Q: What surface does the nanobody cover on this target, a phage integrase SAM-like domain-containing protein from Anaerosalibacter massiliensis?

Target: MSKVSNINYDDLYFLYENDCKLRNISPITIKGYEFAHKKFKDFAGNNLKCEDITQDLISEYILHLKDNLKPQTVNSYIFKISPVIKYGEEINYKIKKYRDS

Starting nanobody: QVQLQESGGGLVQPGGSLRLSCAASGSDLNYDFVGWYRQVPGKERELVATIARDGTTAFADSARGRFTISRGNAKNTVYLQMNNLKPEDTAVYYCWSAKRDEDYAQTWGQGTQVTVSS

A model of the two together, with the target as the first chain:
Amino acid sequence: MSKVSNINYDDLYFLYENDCKLRNISPITIKGYEFAHKKFKDFAGNNLKCEDITQDLISEYILHLKDNLKPQTVNSYIFKISPVIKYGEEINYKIKKYRDS
Amino acid sequence: QVQLQESGGGLVQPGGSLRLSCAASGSDLNYDFVGWYRQVPGKERELVATIARDGTTAFADSARGRFTISRGNAKNTVYLQMNNLKPEDTAVYYCWSAKRDEDYAQTWGQGTQVTVSS
Repeated sequence: MSKVSNINYDDLYFLYENDCKLRNISPITIKGYEFAHKKFKDFAGNNLKCEDITQDLISEYILHLKDNLKPQTVNSYIFKISPVIKYGEEINYKIKKYRDS
Repeated sequence: QVQLQESGGGLVQPGGSLRLSCAASGSDLNYDFVGWYRQVPGKERELVATIARDGTTAFADSARGRFTISRGNAKNTVYLQMNNLKPEDTAVYYCWSAKRDEDYAQTWGQGTQVTVSS
């Protein structure tokens, strides 16, 4: 197992986007991921580390989105962030230790 | 323009080891990521391992614990050490580098065949 380090979320997104392109995910779908990534980064800051993505942060983001967006739109943004985080778990030892029960 | 050249592929028995090398030529290697992808015929290329400029590594789940990635002393070389090879590791392995910017720049090597067969 390679050394785990505190990878930047923006770096992780870049690797995920590259994976999507290699799997021939449609440009429209990738654009949706790009918008969701930018929205999350605008909320959480440009230097967000993956270890900083806590349940509390996600809850705050959801509340932020609900201020001006319909529930299905909020769900869409959250749905599009989750695969990026999961991809990080698949391509590296967890940067922030999270034990599945 | 940077060009990437792989070497070290070949035929190996299950359980064996290979060390792949990737050498950059041309200007200085100024990329945010360098690493390895592989492709089994009929399937898409998939990540094997990458190393970021700051030394952070990432590995596909299938490579974890068996493969390591490192940079060479010359700074223009990247190595993939593959241990305990299995038949499912049979693929063409591509060296890859990418620079994070709005236009997404990446470079691929020509590929080197790795065959794991008894």

A: It covers a largely helical surface that mixes hydrophobic and charged side chains. All structures and binding outcomes here are computed, with no measurements behind them. Numbering is sequential along each chain, not by an antibody scheme.

Q: Does binding rise after W96T, in CDR3?

A: No, it is predicted to fall. W96 rests against target F14 and L15, and threonine is probably too small to cover that hydrophobic pair. The mutant has no reliable pose, so the starting nanobody remains the template.

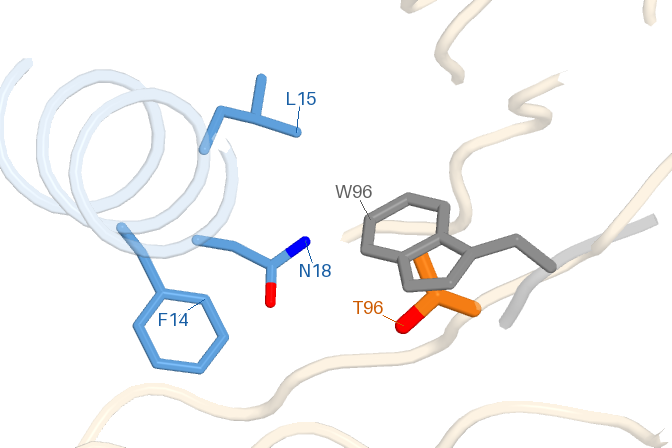
W96T is shown with the old side chain in gray, the new one in orange, and target F14, L15 and N18 in blue. Only one of the repeated predictions is pictured each time, with dashes for its possible hydrogen bonds; a bond that most other predictions lack is treated as absent in the text.

Q: Would dropping R100N, also in CDR3, mean missing a better binder?

A: No, drop it; predicted binding declines. R100 forms salt bridges with target D10 and D11 and lies against F14. Short, neutral asparagine cannot form such bridges, a likely cause, though the mutant's placement is uncertain.

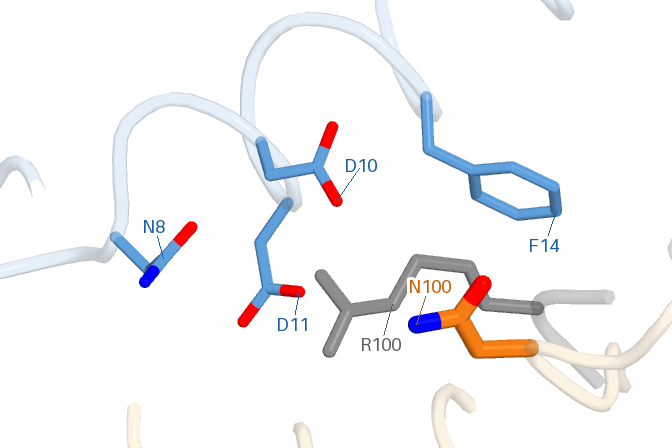
R100N is overlaid on the template's pose near target D10, D11 and F14.

Q: Should F33G, in CDR1, go into the affinity-maturation round?

A: No; it seems to undermine binding in the prediction. F33 contacts target D11, F14 and L15. Glycine removes the whole side chain, presumably leaving a gap, but no dependable pose shows this.

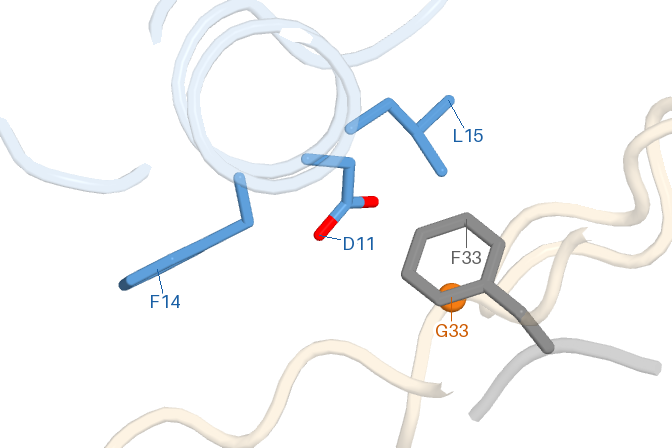
F33G appears beside target D11, F14 and L15.

Q: Determine whether binding rises after A58Q/R100F.

A: No, computed binding falls. In the template, A58 of CDR2 touches target I91, while R100 pairs with target D10 and D11. Losing that charge plausibly hurts again, but with two mutations and no trustworthy pose, neither can take the blame alone.

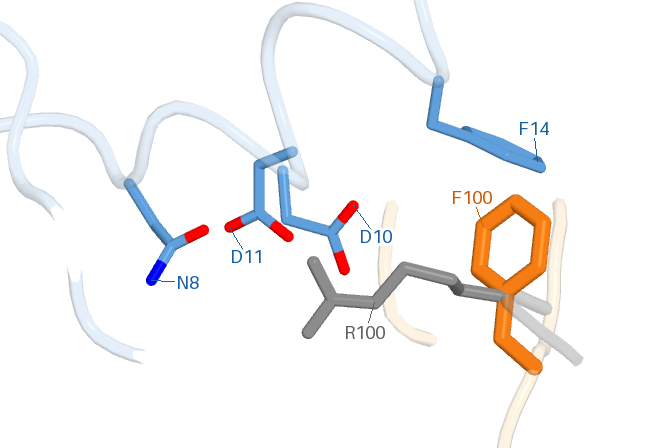
R100F is superimposed on the template's pose with target D10, D11 and F14.

Q: If I leave out T57E, in CDR2, do I miss a better binder?

A: Yes, keep it; it is predicted to bind better and becomes the template. T57 only grazes target S5 and N92, and E57 has no lasting target contact. Binder R100 also loses its packing against target F14, so the contacts don't explain the gain.

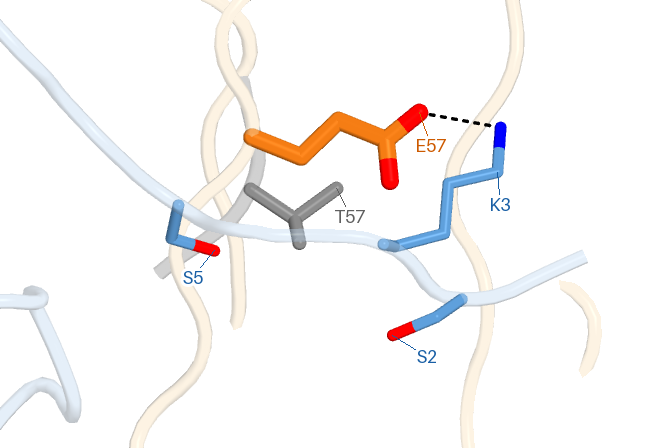
T57E is shown near target S2, K3 and S5.

Q: Does Y104F/Q106P, in CDR3, belong in the maturation round?

A: No; it is expected to weaken binding. Both template residues lean on target F14, and Q106 hydrogen-bonds to target N18. Phenylalanine lacks the tyrosine hydroxyl, while proline removes the side-chain amide and constrains the backbone. Either could matter, and the mutant has no convincing pose.

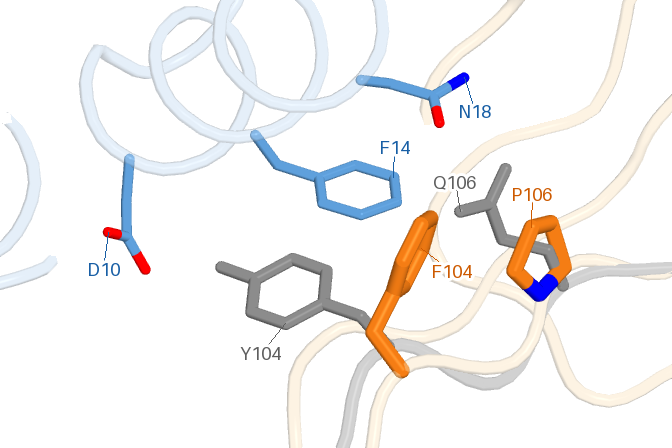
Y104F/Q106P is overlaid on the template's pose beside target D10, F14 and N18.

Q: Does binding go up with F33Y?

A: No, modelled binding goes down. In this template, F33 packs against target D11 and F14. Tyrosine keeps touching D11 and adds a hydrogen bond to it, but loses F14. The polar bond may not repay the cost of taking a hydroxyl and a carboxylate away from water.

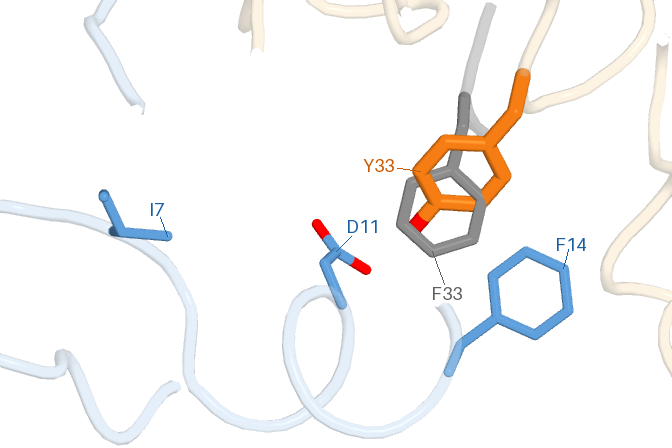
F33Y appears with target I7, D11 and F14.

Q: Would I overlook a better binder by dropping A58L?

A: No, predicted binding is about the same, so the template stays. A58 now touches target Y93, whereas leucine reaches target I7 and I91. Binder R100 regains target F14, and binder R64 moves from target N92 to Y93, all without a net benefit.

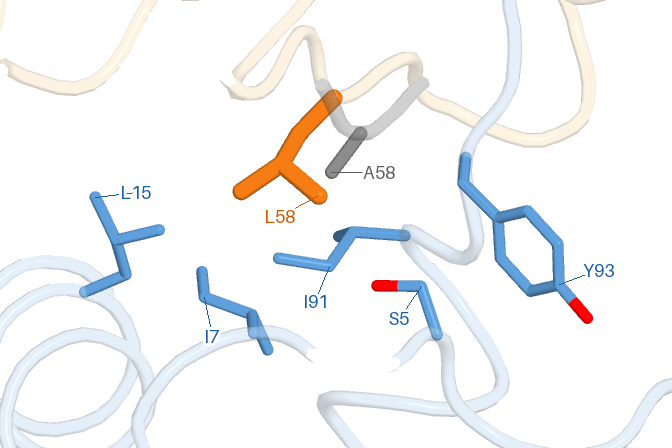
A58L is shown among target I7, L15, I91 and Y93.

Q: Should A58V go into the maturation round?

A: Yes; it boosts predicted binding and joins T57E in the template. Valine trades alanine's contact with target Y93 for target I7, L15 and I91. Since leucine brings no gain, a compact, branched shape probably matters as well as hydrophobicity. Elsewhere, target F14 regains binder R100 but loses binder Y104, and binder D54 approaches the like-charged target D11.

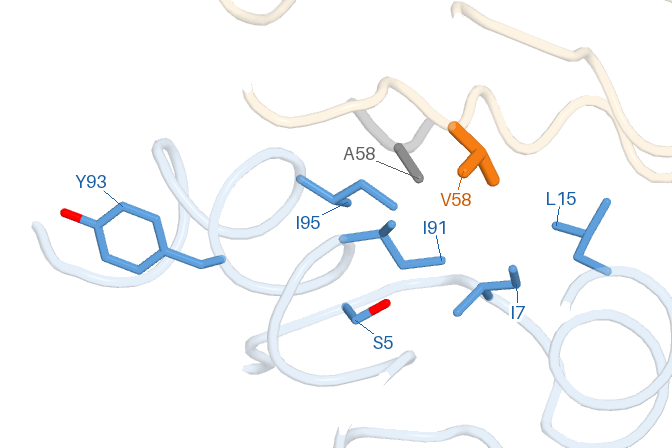
A58V is shown among target I7, L15, I91 and Y93.

Q: Determine whether binding rises after R100E.

A: No, it falls in the prediction. Arginine's salt bridges to target D10 and D11 vanish, along with its F14 contact, and glutamate puts a negative charge near D10. Binder Y104 recovers target F14, apparently too little compensation. Like R100N, this suggests the position needs a positive charge.

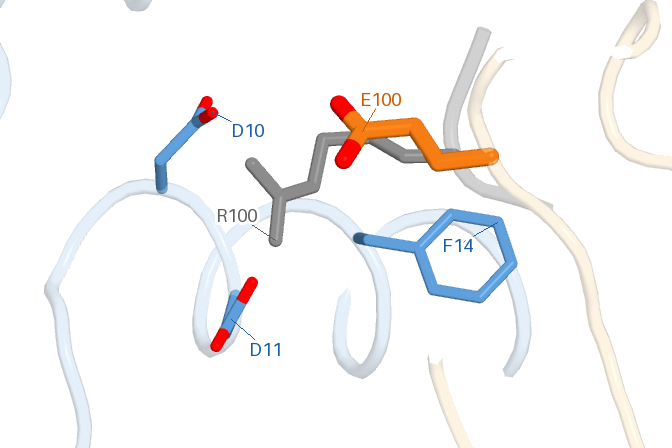
R100E appears beside target D10, D11 and F14.

Q: Would cutting D103E, in CDR3, from the panel cost me a better binder?

A: No, it is expected to bind about the same and isn't kept. D103 sits near the similarly negative target E17, while E103 has no persistent partner. Any repulsion relieved seems unimportant.

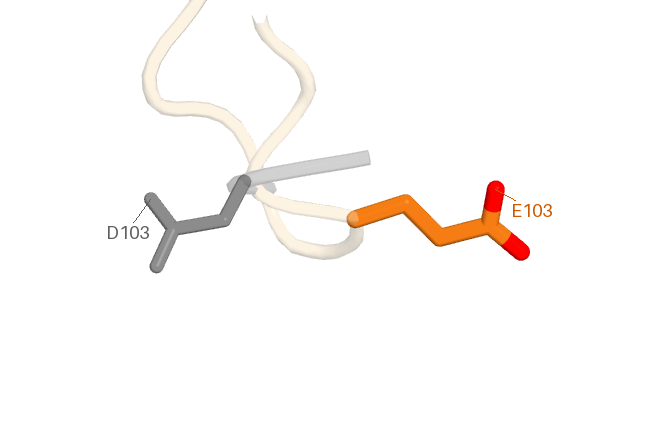
D103E is shown with the template overlaid on the mutant's pose.

Q: Is F59G, in CDR2, one for the maturation round?

A: Yes; computed binding improves, and this mutant becomes the template. F59 has a backbone-to-backbone hydrogen bond with target I91 in the starting nanobody, but by this stage only brushes it. G59 restores the bond. Glycine's flexibility may let the main chain settle closer, while the ring was offering little contact.

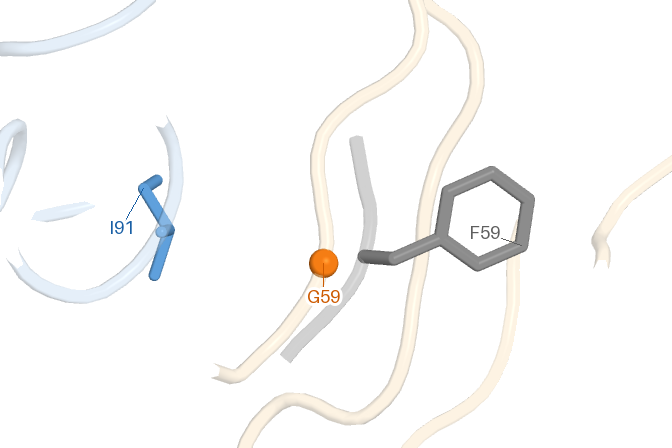
F59G is shown next to target I91.

Q: Does binding increase with R100K/Y104R?

A: Yes, predicted binding rises, and both mutations enter the template. K100 preserves the salt bridges to target D10 and D11 and the contact with F14. Where Y104 only skims target K21, R104 lies against target F14 and forms a salt bridge with E17, despite the positive K21 nearby. Binder L47, D61 and R64 lose contacts with target I91, E90 and Y93, respectively. The added bridge may help, but neither mutation is tested alone.

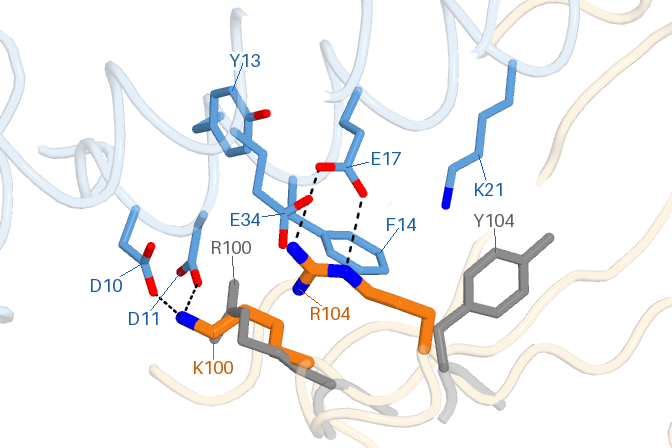
R100K/Y104R appears with target D10, D11, F14, E17 and K21.

Q: Suppose I drop E102P, in CDR3. Am I missing a better binder?

A: No, modelled binding is about level, and the template stands. The pose shifts, but neither glutamate nor proline holds a steady contact with the target, which may explain the tolerance.

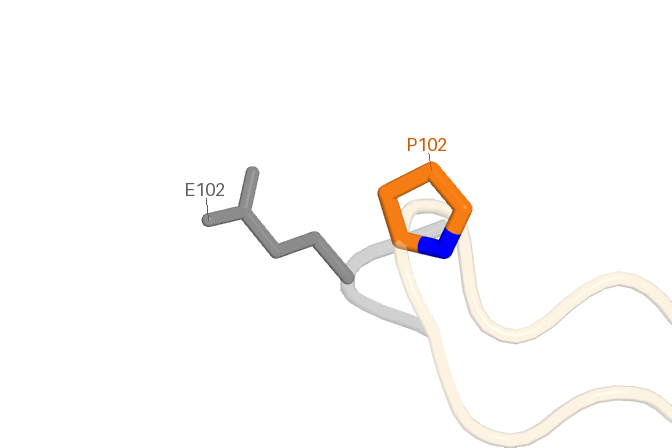
E102P is shown with the template superimposed on the mutant's pose.

Q: Should E57N/G59L go forward into maturation?

A: No; it appears to undermine predicted binding. Binder position 57 swaps a faint contact with target N92 for one with S5, and L59 loses glycine's backbone bond to target I91. Leucine, like phenylalanine, may be too bulky or restrictive there, though E57N could contribute.

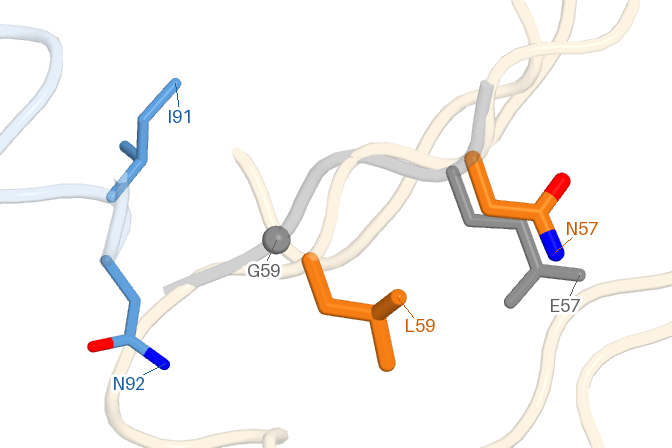
E57N/G59L appears near target I91 and N92.

Q: Does binding rise after E57M?

A: No, it stays flat in the prediction, so E57 remains. Glutamate scarcely reaches target N92, and methionine finds no stable partner. The bond between binder G59 and target I91 disappears too, which cautions against crediting that bond alone for glycine's benefit.

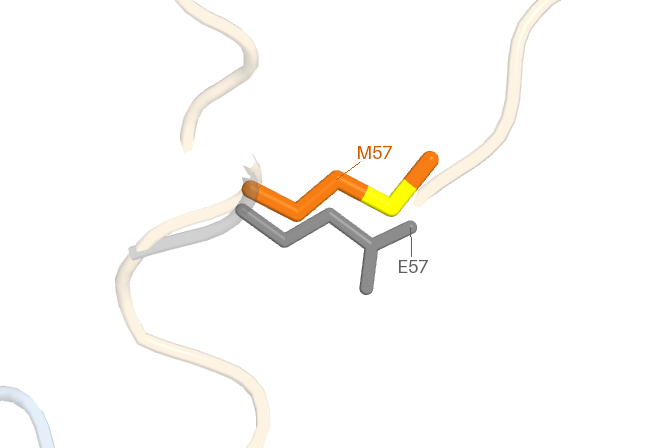
E57M is shown with no target residue close enough to draw.

Q: And F33Y on the present template: would omitting it mean missing a better binder?

A: No, drop it; predicted binding declines sharply. F33 contacts target D11, F14 and L15. Tyrosine again hydrogen-bonds to D11 and this time keeps F14, but both it and binder W96 lose target L15, while binder L47 regains target I91. On both templates, the hydroxyl seems to gain its bond at the expense of hydrophobic packing.

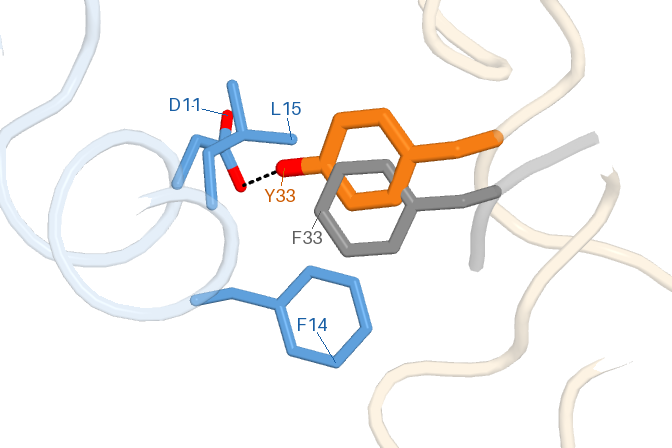
F33Y is shown beside target D11, F14 and L15.

Q: Should R104K go into the maturation round?

A: Optional; computed binding seems unaffected, and the template keeps arginine. Lysine likewise touches target F14, pairs with E17 and sits near K21. It adds a salt bridge to target E34, but the pose shifts and binder G59 loses its bond to target I91, changes that may offset each other.

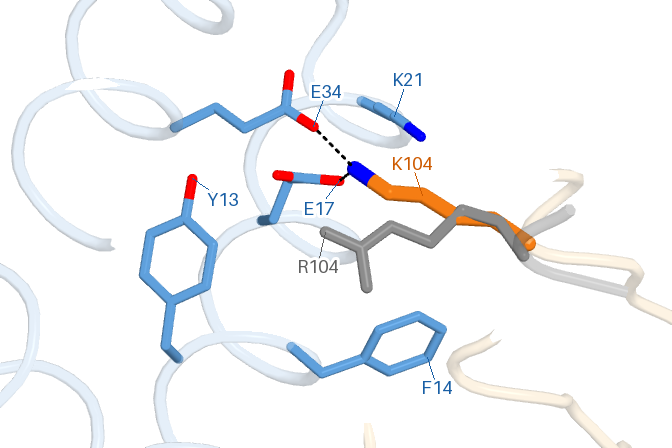
R104K appears with target F14, E17, K21 and E34.

Q: Which design comes out best overall?

A: The one carrying T57E/A58V/F59G/R100K/Y104R. It is predicted to bind far better than the starting nanobody, with a confidently modelled interface.

Final nanobody: QVQLQESGGGLVQPGGSLRLSCAASGSDLNYDFVGWYRQVPGKERELVATIARDGTEVGADSARGRFTISRGNAKNTVYLQMNNLKPEDTAVYYCWSAKKDEDRAQTWGQGTQVTVSS

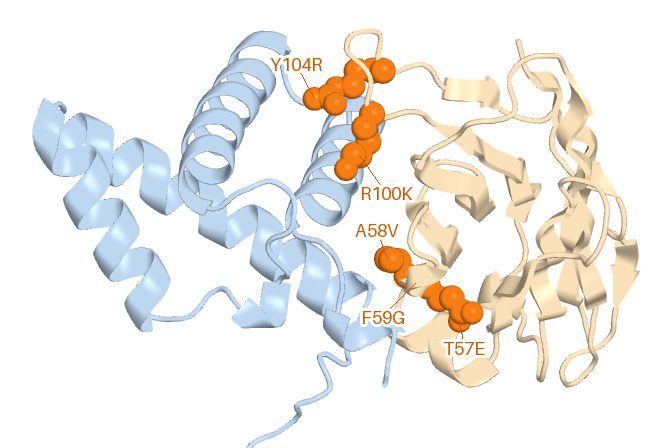
The whole final complex shows the target in pale blue, the binder in pale orange and the side chains that differ from the start as orange spheres.

Q: What does this target want from a binder?

A: The predictions favor hydrophobic cover for target F14 and L15, supplied by binder F33 and W96, with positive side chains alongside. Binder position 100 takes arginine or lysine to pair with target D10 and D11, and either at binder position 104 reaches target E17. In the final model, binder Y37 and Q106 also hydrogen-bond to target N18, and framework residues including W108 cover target L22, though none of these is tested individually.

In CDR2, the predictions favor compact valine at 58, against target I7, L15 and I91, and glycine at 59, whose backbone meets target I91. Glutamate at binder position 57 outperforms threonine for no clear reason, and methionine does about as well. Binder positions 102 and 103 tolerate the mutations tried.

They disfavor shrinking binder F33 or W96, adding a hydroxyl to F33, and removing or reversing the charge at 100. The pairs Y104F/Q106P and E57N/G59L also fare worse. An extra hydrogen bond or salt bridge does not by itself ensure better predicted binding, so check which contacts are lost to make it.